The starting design is an 80-residue minibinder that lays its first strand along an exposed sheet edge of PurS, a subunit of bacterial phosphoribosylformylglycinamidine synthase, and rests its first helix against the neighbouring target helix. None of these binders has been made or assayed; structures and outcomes alike are predictions.

Target sequence: MRVRVLVRPKRGILDPQGEAVRSALPALGFEGVRSVRVGRLIELELESEAEVEAMCRRLLANPTTEEYEWEVVG

Starting binder: SVDLYVYVVMKDKKVKEDSLEAQRRIALRKSREIFRFVKKFYASTGMEIVVKVTIEIKGRFFTFVFDDGGRLVEEEIANQ

The predicted pose of the binder on its target:
């Protein structure tokens, strides 16, 4: 199975790439943009999803500065 | 190379429509426009990019996830 993991900076951590994208959106007519966060996409090929949560907490994300979400995508 | 995940959150104060389906259609259209902009913004990098967009309309939260080719791969609607 394929698992997609999204890892991004926690709120309050500096995110210059996110700010660069956010600052460009109003000029294109997208008003009301509250935030843009830029992070990493990690794709895993696994036998099962049973250990994914532990992998995120221990290996894939820095628990001090980052948060994550994951889903099975195939 | 490093693949990117980009998450955009916005509130749309200009939508007058009250029906769920009309609001969803408007939110999806705007989310696709945001997707195209983000792809262009990073076009020279050659990276695979996933874009997640959440748009708030009148207390509803419409979330769409697009893969690198622009295919809608996930959708969620939540209330305040």
């Amino acid at each position: 199975m394929r698992v997609r993991v999204l890892v991004r900076p926690k709120r309050g951590i500096l995110d210059p790439q996110g700010e660069a994208v956010r600052s460009a959106l109003p000029a294109l007519g997208f008003e009301g943009v509250r935030s843009v966060r830029v992070g990493r996409l990690i794709e895993l090929e696994l036998e099962s999803e049973a250990e994914v949560e532990a992998m995120c907490r221990r290996l894939l994300a820095n628990p001090t500065t980052e948060e994550y979400e994951w889903e099975v995508v195939g | 190379s490093v693949d990117l995940y980009v998450y955009v959150v916005m509130k749309d104060k200009k939508v007058k429509e009250d029906s769920l389906e009309a609001q969803r259609r408007i939110a999806l259209r705007k989310s696709r426009e945001i997707f195209r902009f983000v792809k262009k913004f990073y076009a020279s990098t050659g990276m695979e990019i996933v874009v997640k967009v959440t748009i708030e309309i009148k207390g509803r939260f419409f979330t769409f996830v697009f893969d690198d080719g622009g295919r809608l791969v996930e959708e969620e609607i939540a209330n305040q």

The strand pairing is antiparallel: binder D3, Y5, Y7, V9 and K11 form a ladder of backbone hydrogen bonds running from target L41 back to G32. Between those rungs, binder V6, V8 and M10 meet target V38, V36 and V33. From the binder helix, E33 and I34 lean on target F30, F37 covers target A24, L25 and L28, and F41 and Y42 converge on target V21. Salt bridges join binder K14 to target E31 and binder E56 to target R34. Each candidate is built on the incumbent, the best design so far, and compared with it.

The first candidate, K52N, ranks lower than the start. Binder K52 sits on the second strand and has no stable contact with the target, yet with asparagine there the complex cannot be placed reliably. The contacts do not explain this, though asparagine's poor fit to strands may matter.

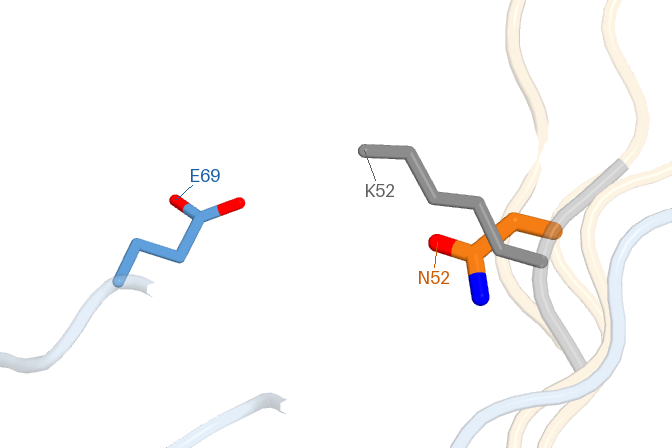
Binder change K52N with target E69, showing the old side chain in gray, the new one in orange and the target residue in blue. Only one of the repeated predictions is pictured each time, with dashes for its possible hydrogen bonds; a bond that most other predictions lack is treated as absent in the text.

V9K with Y42R is predicted to be damaging. Binder V9 pairs with target R34 and S35, while binder Y42 lies against target V21; the variant has no dependable binding mode. A positive charge beside an arginine and another against a hydrophobic patch are both plausible liabilities, and the pair cannot separate them.

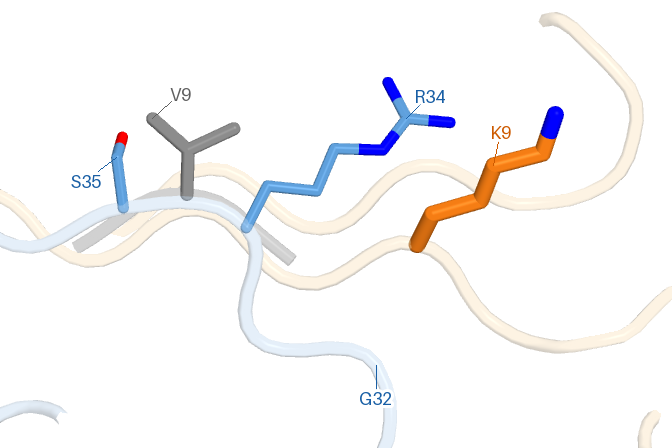
V9K, with the variant laid onto the earlier design's pose, beside target G32, R34 and S35.

Y42T with V73Q is predicted to be tolerated, ranking about level with the start, which stays the incumbent. Threonine gives up the tyrosine's contact with target V21, and binder position 73, on the fourth strand, has no lasting target contact in either form. A salt bridge appears between binder E74 and target R4. Either the tyrosine contributes little here or its loss is offset.

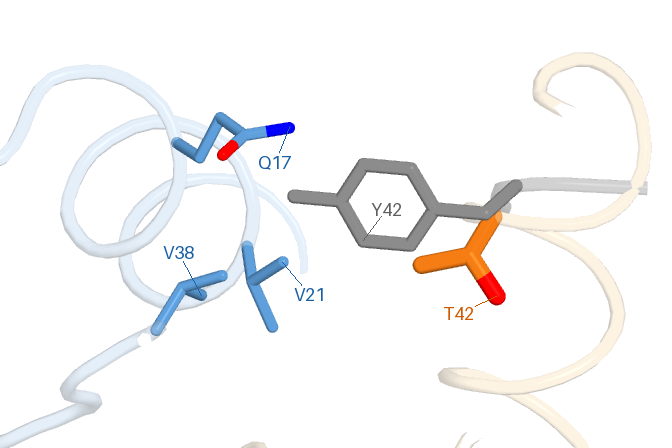
Y42T on the binder helix, with target Q17, V21 and V38.

With I34V, predicted affinity holds steady, and the change is not kept. Valine is one carbon smaller but still reaches target F30, which now also meets binder F37. The extra carbon seems dispensable.

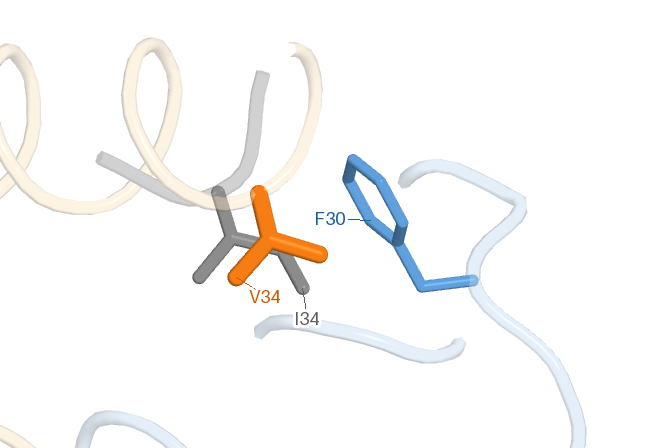
Binder change I34V next to target F30.

Combining V9A and F41P is predicted to be harmful. The original side chains rest on target R34 and on target A20 and V21, respectively, and without them the model finds no convincing arrangement. Alanine favors strands less than valine does, while proline removes an aromatic ring and a helical backbone hydrogen bond. Either could be responsible.

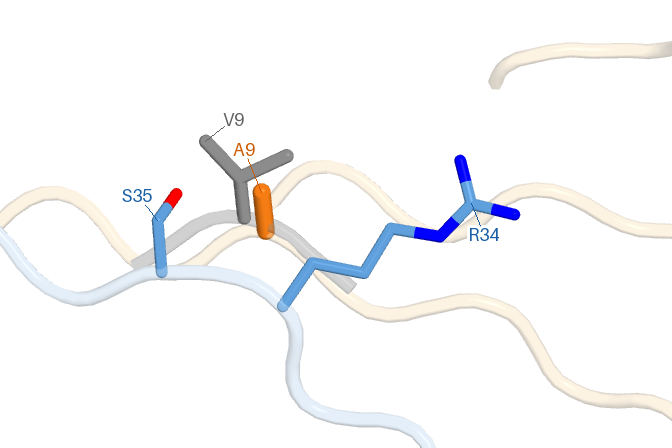
V9A on the binder's first strand, opposite target R34 and S35.

With D3K, predicted affinity rises sharply, and this candidate becomes the incumbent. Lysine keeps the backbone hydrogen bond to target L41 and adds a salt bridge to target E43, a carboxylate that aspartate would be expected to repel. The binder's N-terminus also engages: S1 hydrogen bonds to target E43, and V2 settles against target I42. Matching the charge probably lets the strand pairing extend to the end of the chain.

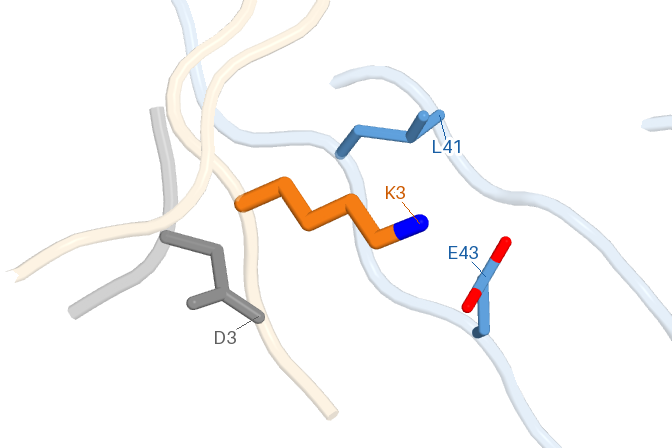
Binder change D3K with target L41 and E43.

On that new background, V2M is predicted to be harmless but brings no gain. Methionine lies against target R40 and I42 just as valine does, so the longer chain finds no new partner and valine stays.

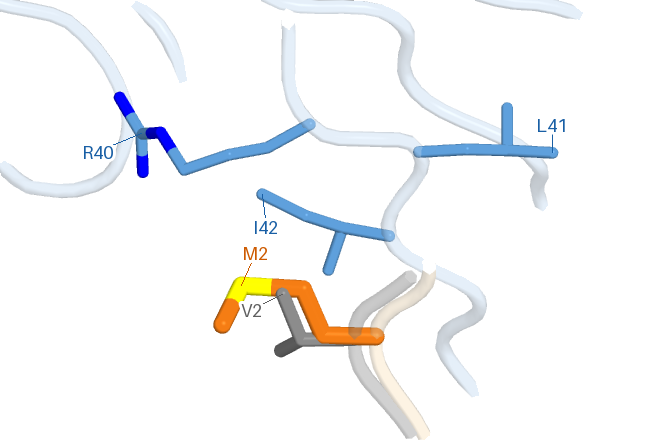
V2M near the binder's N-terminus, with target R40, L41 and I42.

The candidate carrying V8N and Y42L ranks lower. Asparagine still touches target V36, but puts an amide in a hydrophobic seam. In the incumbent, binder Y42 contacts target Q17 and V21 and hydrogen bonds to the Q17 backbone; leucine only grazes those residues. Side-chain contacts from binder Y5 to target L41 and binder V9 to target R34 also go, although binder M10 picks up target G32. The cost could come from either change.

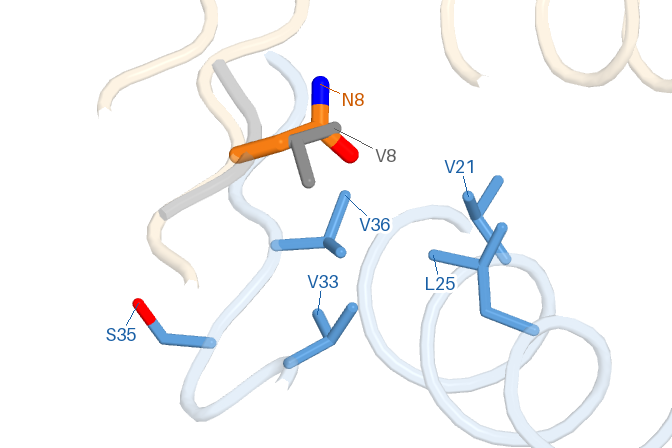
Binder change V8N among target V21, L25, V33, S35 and V36.

When V9G is paired with V38Y, predicted affinity falls steeply. Glycine removes the side chain that lies on target R34 and is likely to loosen the paired strand. Binder V38, on the helix, only brushes target V21, and a tyrosine there may be too bulky. No trustworthy pose emerges, so both explanations remain conjecture.

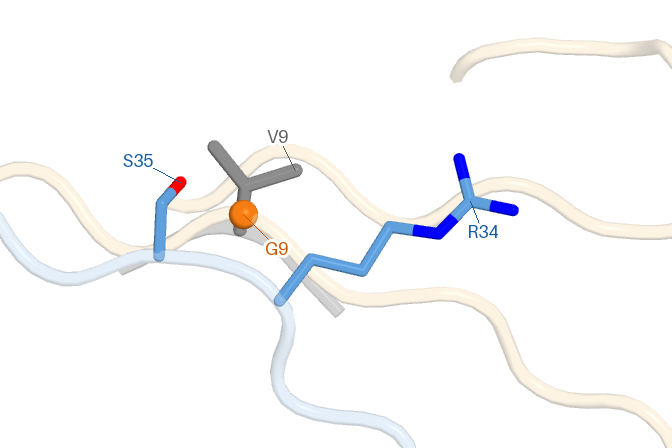
Binder change V9G across from target R34 and S35.

V2E leaves the ranking essentially unchanged and is set aside. Glutamate keeps valine's contact with target R40, without forming a salt bridge, and loses the one with target I42. That hydrophobic contact appears to matter little on its own.

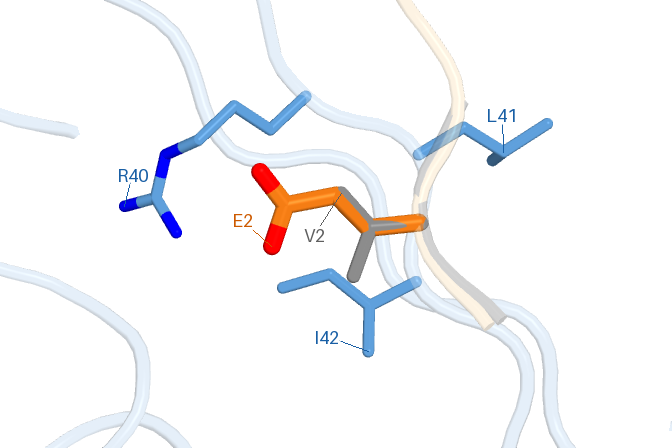
Binder change V2E alongside target R40, L41 and I42.

V9I is predicted to be tolerated, without displacing the incumbent. The backbone hydrogen bonds to target R34 and S35 survive, though the side chain no longer rests on R34. Isoleucine shares valine's preference for strands, which may be enough to preserve the pairing.

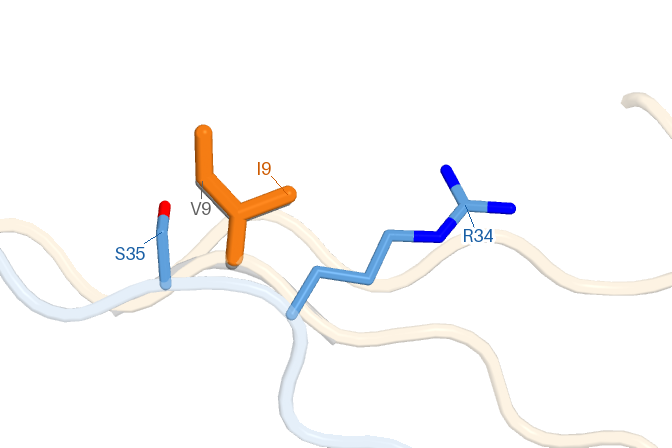
V9I in the binder strand, with target R34 and S35.

Together, V9E and Y42Q are predicted to be advantageous, and both are carried forward. Glutamate keeps the backbone pairing and adds a hydrogen bond to target S35, in an arginine-rich region that should suit an acid. Glutamine makes only glancing contact with target Q17 and V21, where tyrosine was well seated. Meanwhile binder Y7 engages target R8 and R37, and the salt bridge from binder K3 to target E43 drops out. The contacts point toward the glutamate, but neither change is tested alone.

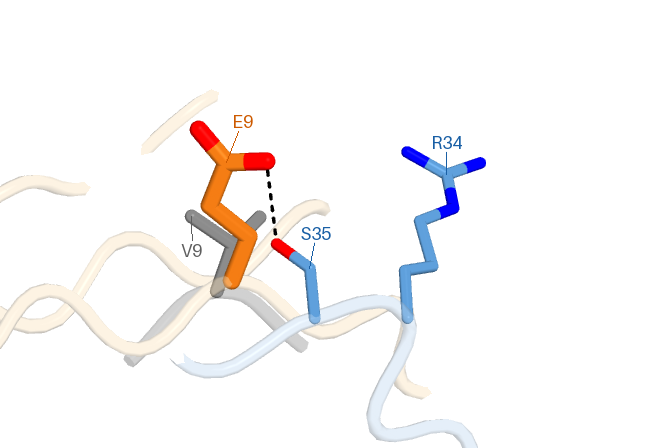
Binder change V9E facing target R34 and S35.

K30Y ranks far lower than this incumbent. Lysine and tyrosine alike only skim target F30 from the binder helix, and the variant even gains contacts, from binder K3 to target E43 and binder M10 to target G32. Nothing in these contacts accounts for so large a drop.

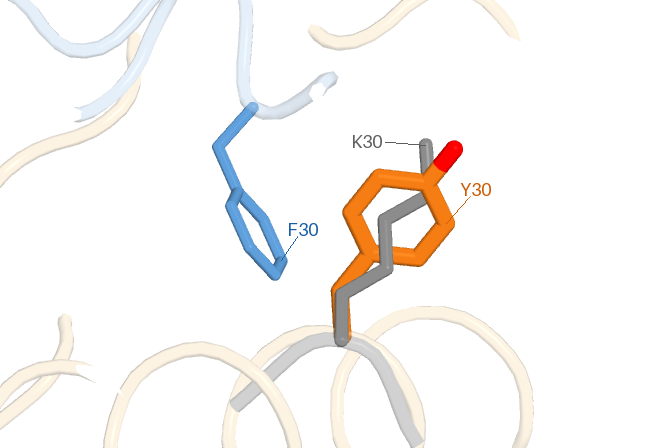
K30Y on the binder helix, near target F30.

Y7E comes out about even in predicted affinity, so tyrosine is retained. The ring lies against target R8 and R37, with a hydrogen bond to R8; glutamate instead forms salt bridges to both and keeps the backbone bond to R37. Nearby packing shifts, with binder Y5 moving from target L41 to R40. An aromatic ring and an acid look like comparable ways to engage this arginine pair.

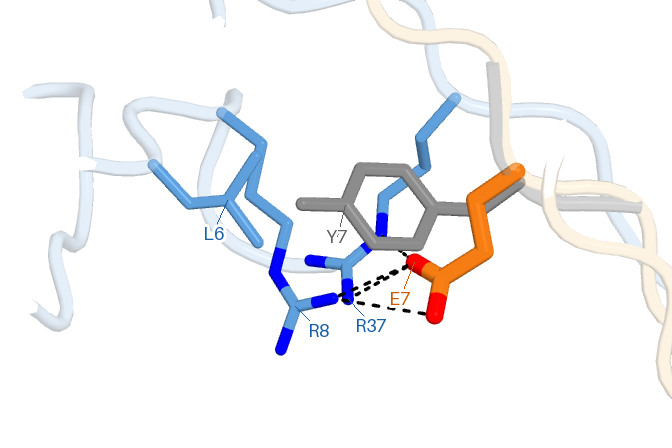
Binder change Y7E with target L6, R8 and R37.

V2L is predicted to be neutral and is not adopted. Leucine touches target R40 but loses valine's contact with target I42. With methionine and glutamate also level, binder position 2 appears permissive.

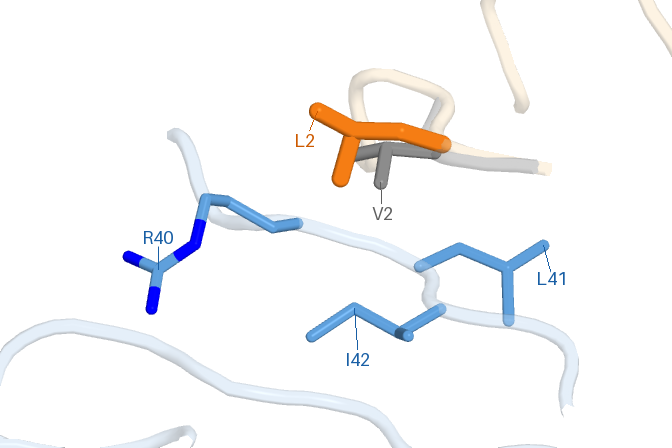
Binder change V2L beside target R40, L41 and I42.

With E56P, predicted affinity falls. Binder E56 reaches from the second strand to form a salt bridge with target R34, whereas proline makes no persistent contact. Binder K11 moves away from that arginine's like charge and onto target G32 and V33, evidently without making up the difference. Proline also lacks the backbone NH used in sheet pairing, so the penalty may reflect the fold as well as the lost charge.

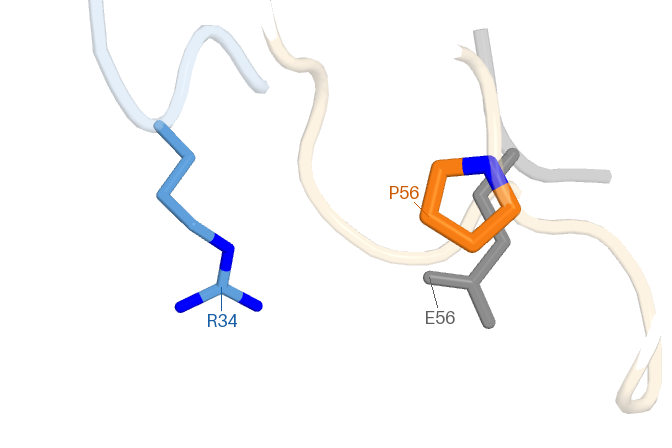
E56P on the binder's second strand, with target R34.

Q42F is predicted to be helpful and gives a new incumbent. Where glutamine hardly reaches target Q17 and V21, phenylalanine sits against both and extends to target V38. The salt bridge from binder K3 to target E43 also returns. As a single change, this one can take the credit, probably because the ring fills a largely hydrophobic space between the target's helix and edge strand.

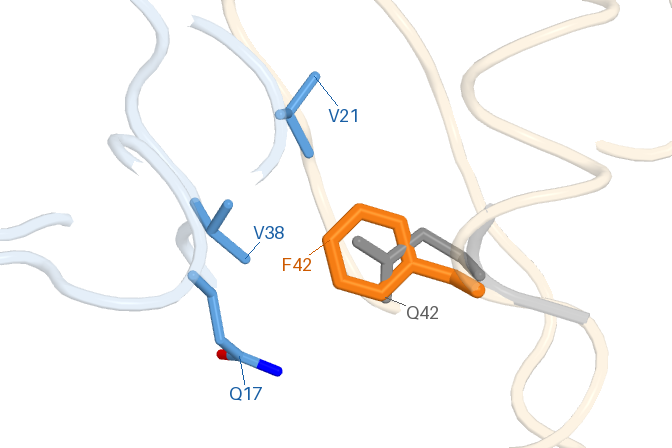
Binder change Q42F with target Q17, V21 and V38.

Y7V ranks lower. Valine maintains the backbone bond to target R37 but loses tyrosine's packing against target R8 and R37 and its hydrogen bond to R8. Since glutamate is tolerated here, the likely requirement is a side chain that can engage the arginines, which a short aliphatic group cannot do however well it suits a strand.

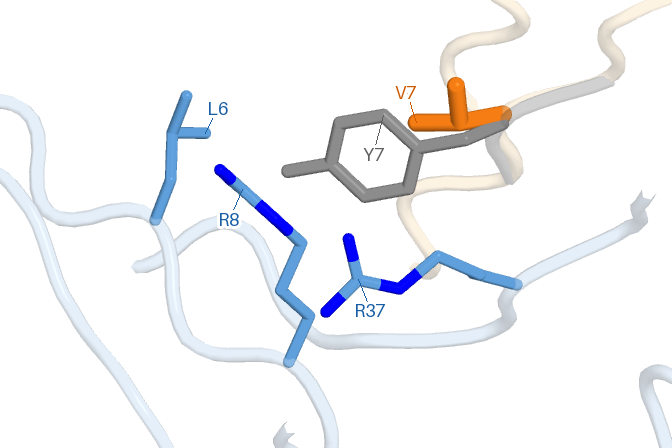
Y7V in the binder strand, with target L6, R8 and R37.

K3R combined with F42S is predicted to be damaging, and the incumbent stands. Arginine reproduces lysine's contacts with target L41 and E43, while serine loses the ring's hold on target Q17, V21 and V38. Binder F37 now touches target V21, apparently without compensating. The missing ring is the likelier cause, although the two changes are not separated.

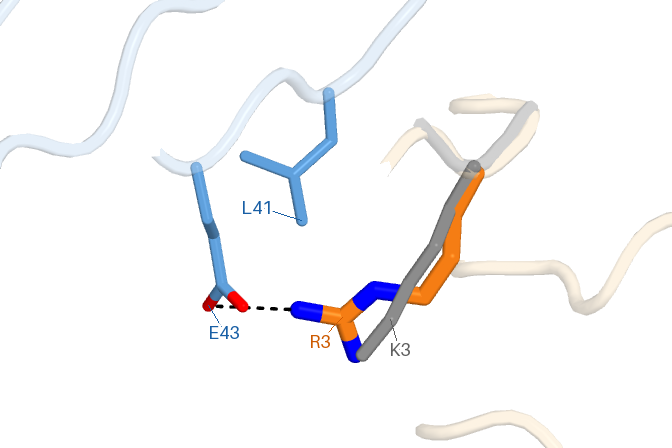
Binder change K3R opposite target L41 and E43.

The best design overall carries D3K, V9E and Y42F relative to the start, with position 42 reached by way of glutamine. It ranks far higher than the starting design, and its interface is predicted with confidence.

Final binder: SVKLYVYVEMKDKKVKEDSLEAQRRIALRKSREIFRFVKKFFASTGMEIVVKVTIEIKGRFFTFVFDDGGRLVEEEIANQ

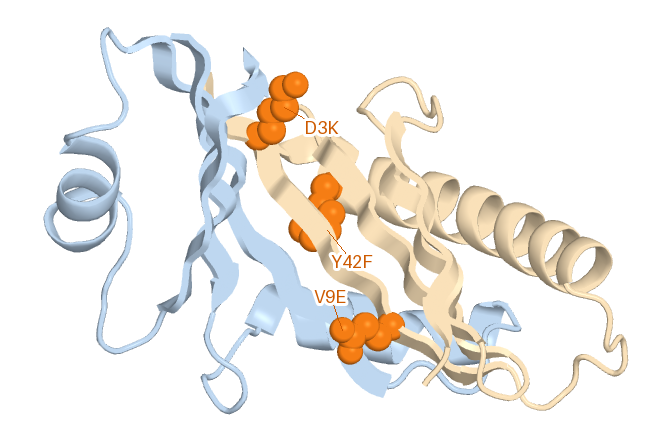
The whole final complex, with the target in pale blue, the binder in pale orange and the side chains that differ from the start as orange spheres.

Against this target, the predictions favor a binder strand paired along the whole edge from target G32 to E43, with side chains matched to the local charge. Binder position 3 does best with a positive residue facing target E43. Position 7 suits tyrosine or glutamate against target R8 and R37. At position 9, the final design's glutamate hydrogen bonds to target S35 and forms a salt bridge with target R11, though its individual benefit is inferred. Hydrophobic binder V6, V8 and M10 line the seam, and binder E56 supplies an acid for target R34.

On the binder helix, the favored arrangement is a cluster of phenylalanines, F37, F41 and F42, covering the target helix from Q17 to L28, with the direct evidence strongest for F42. There is room to vary binder position 2 and to trim I34 to valine. The predictions argue against valine at binder position 7, proline at 56, and K30Y or K52N, even though those two lysines make little or no contact with the target. With less certainty, because these changes come in pairs, they also disfavor lysine, alanine or glycine at binder position 9, asparagine at 8, tyrosine at 38, proline at 41, and arginine, leucine or serine in place of a ring at 42.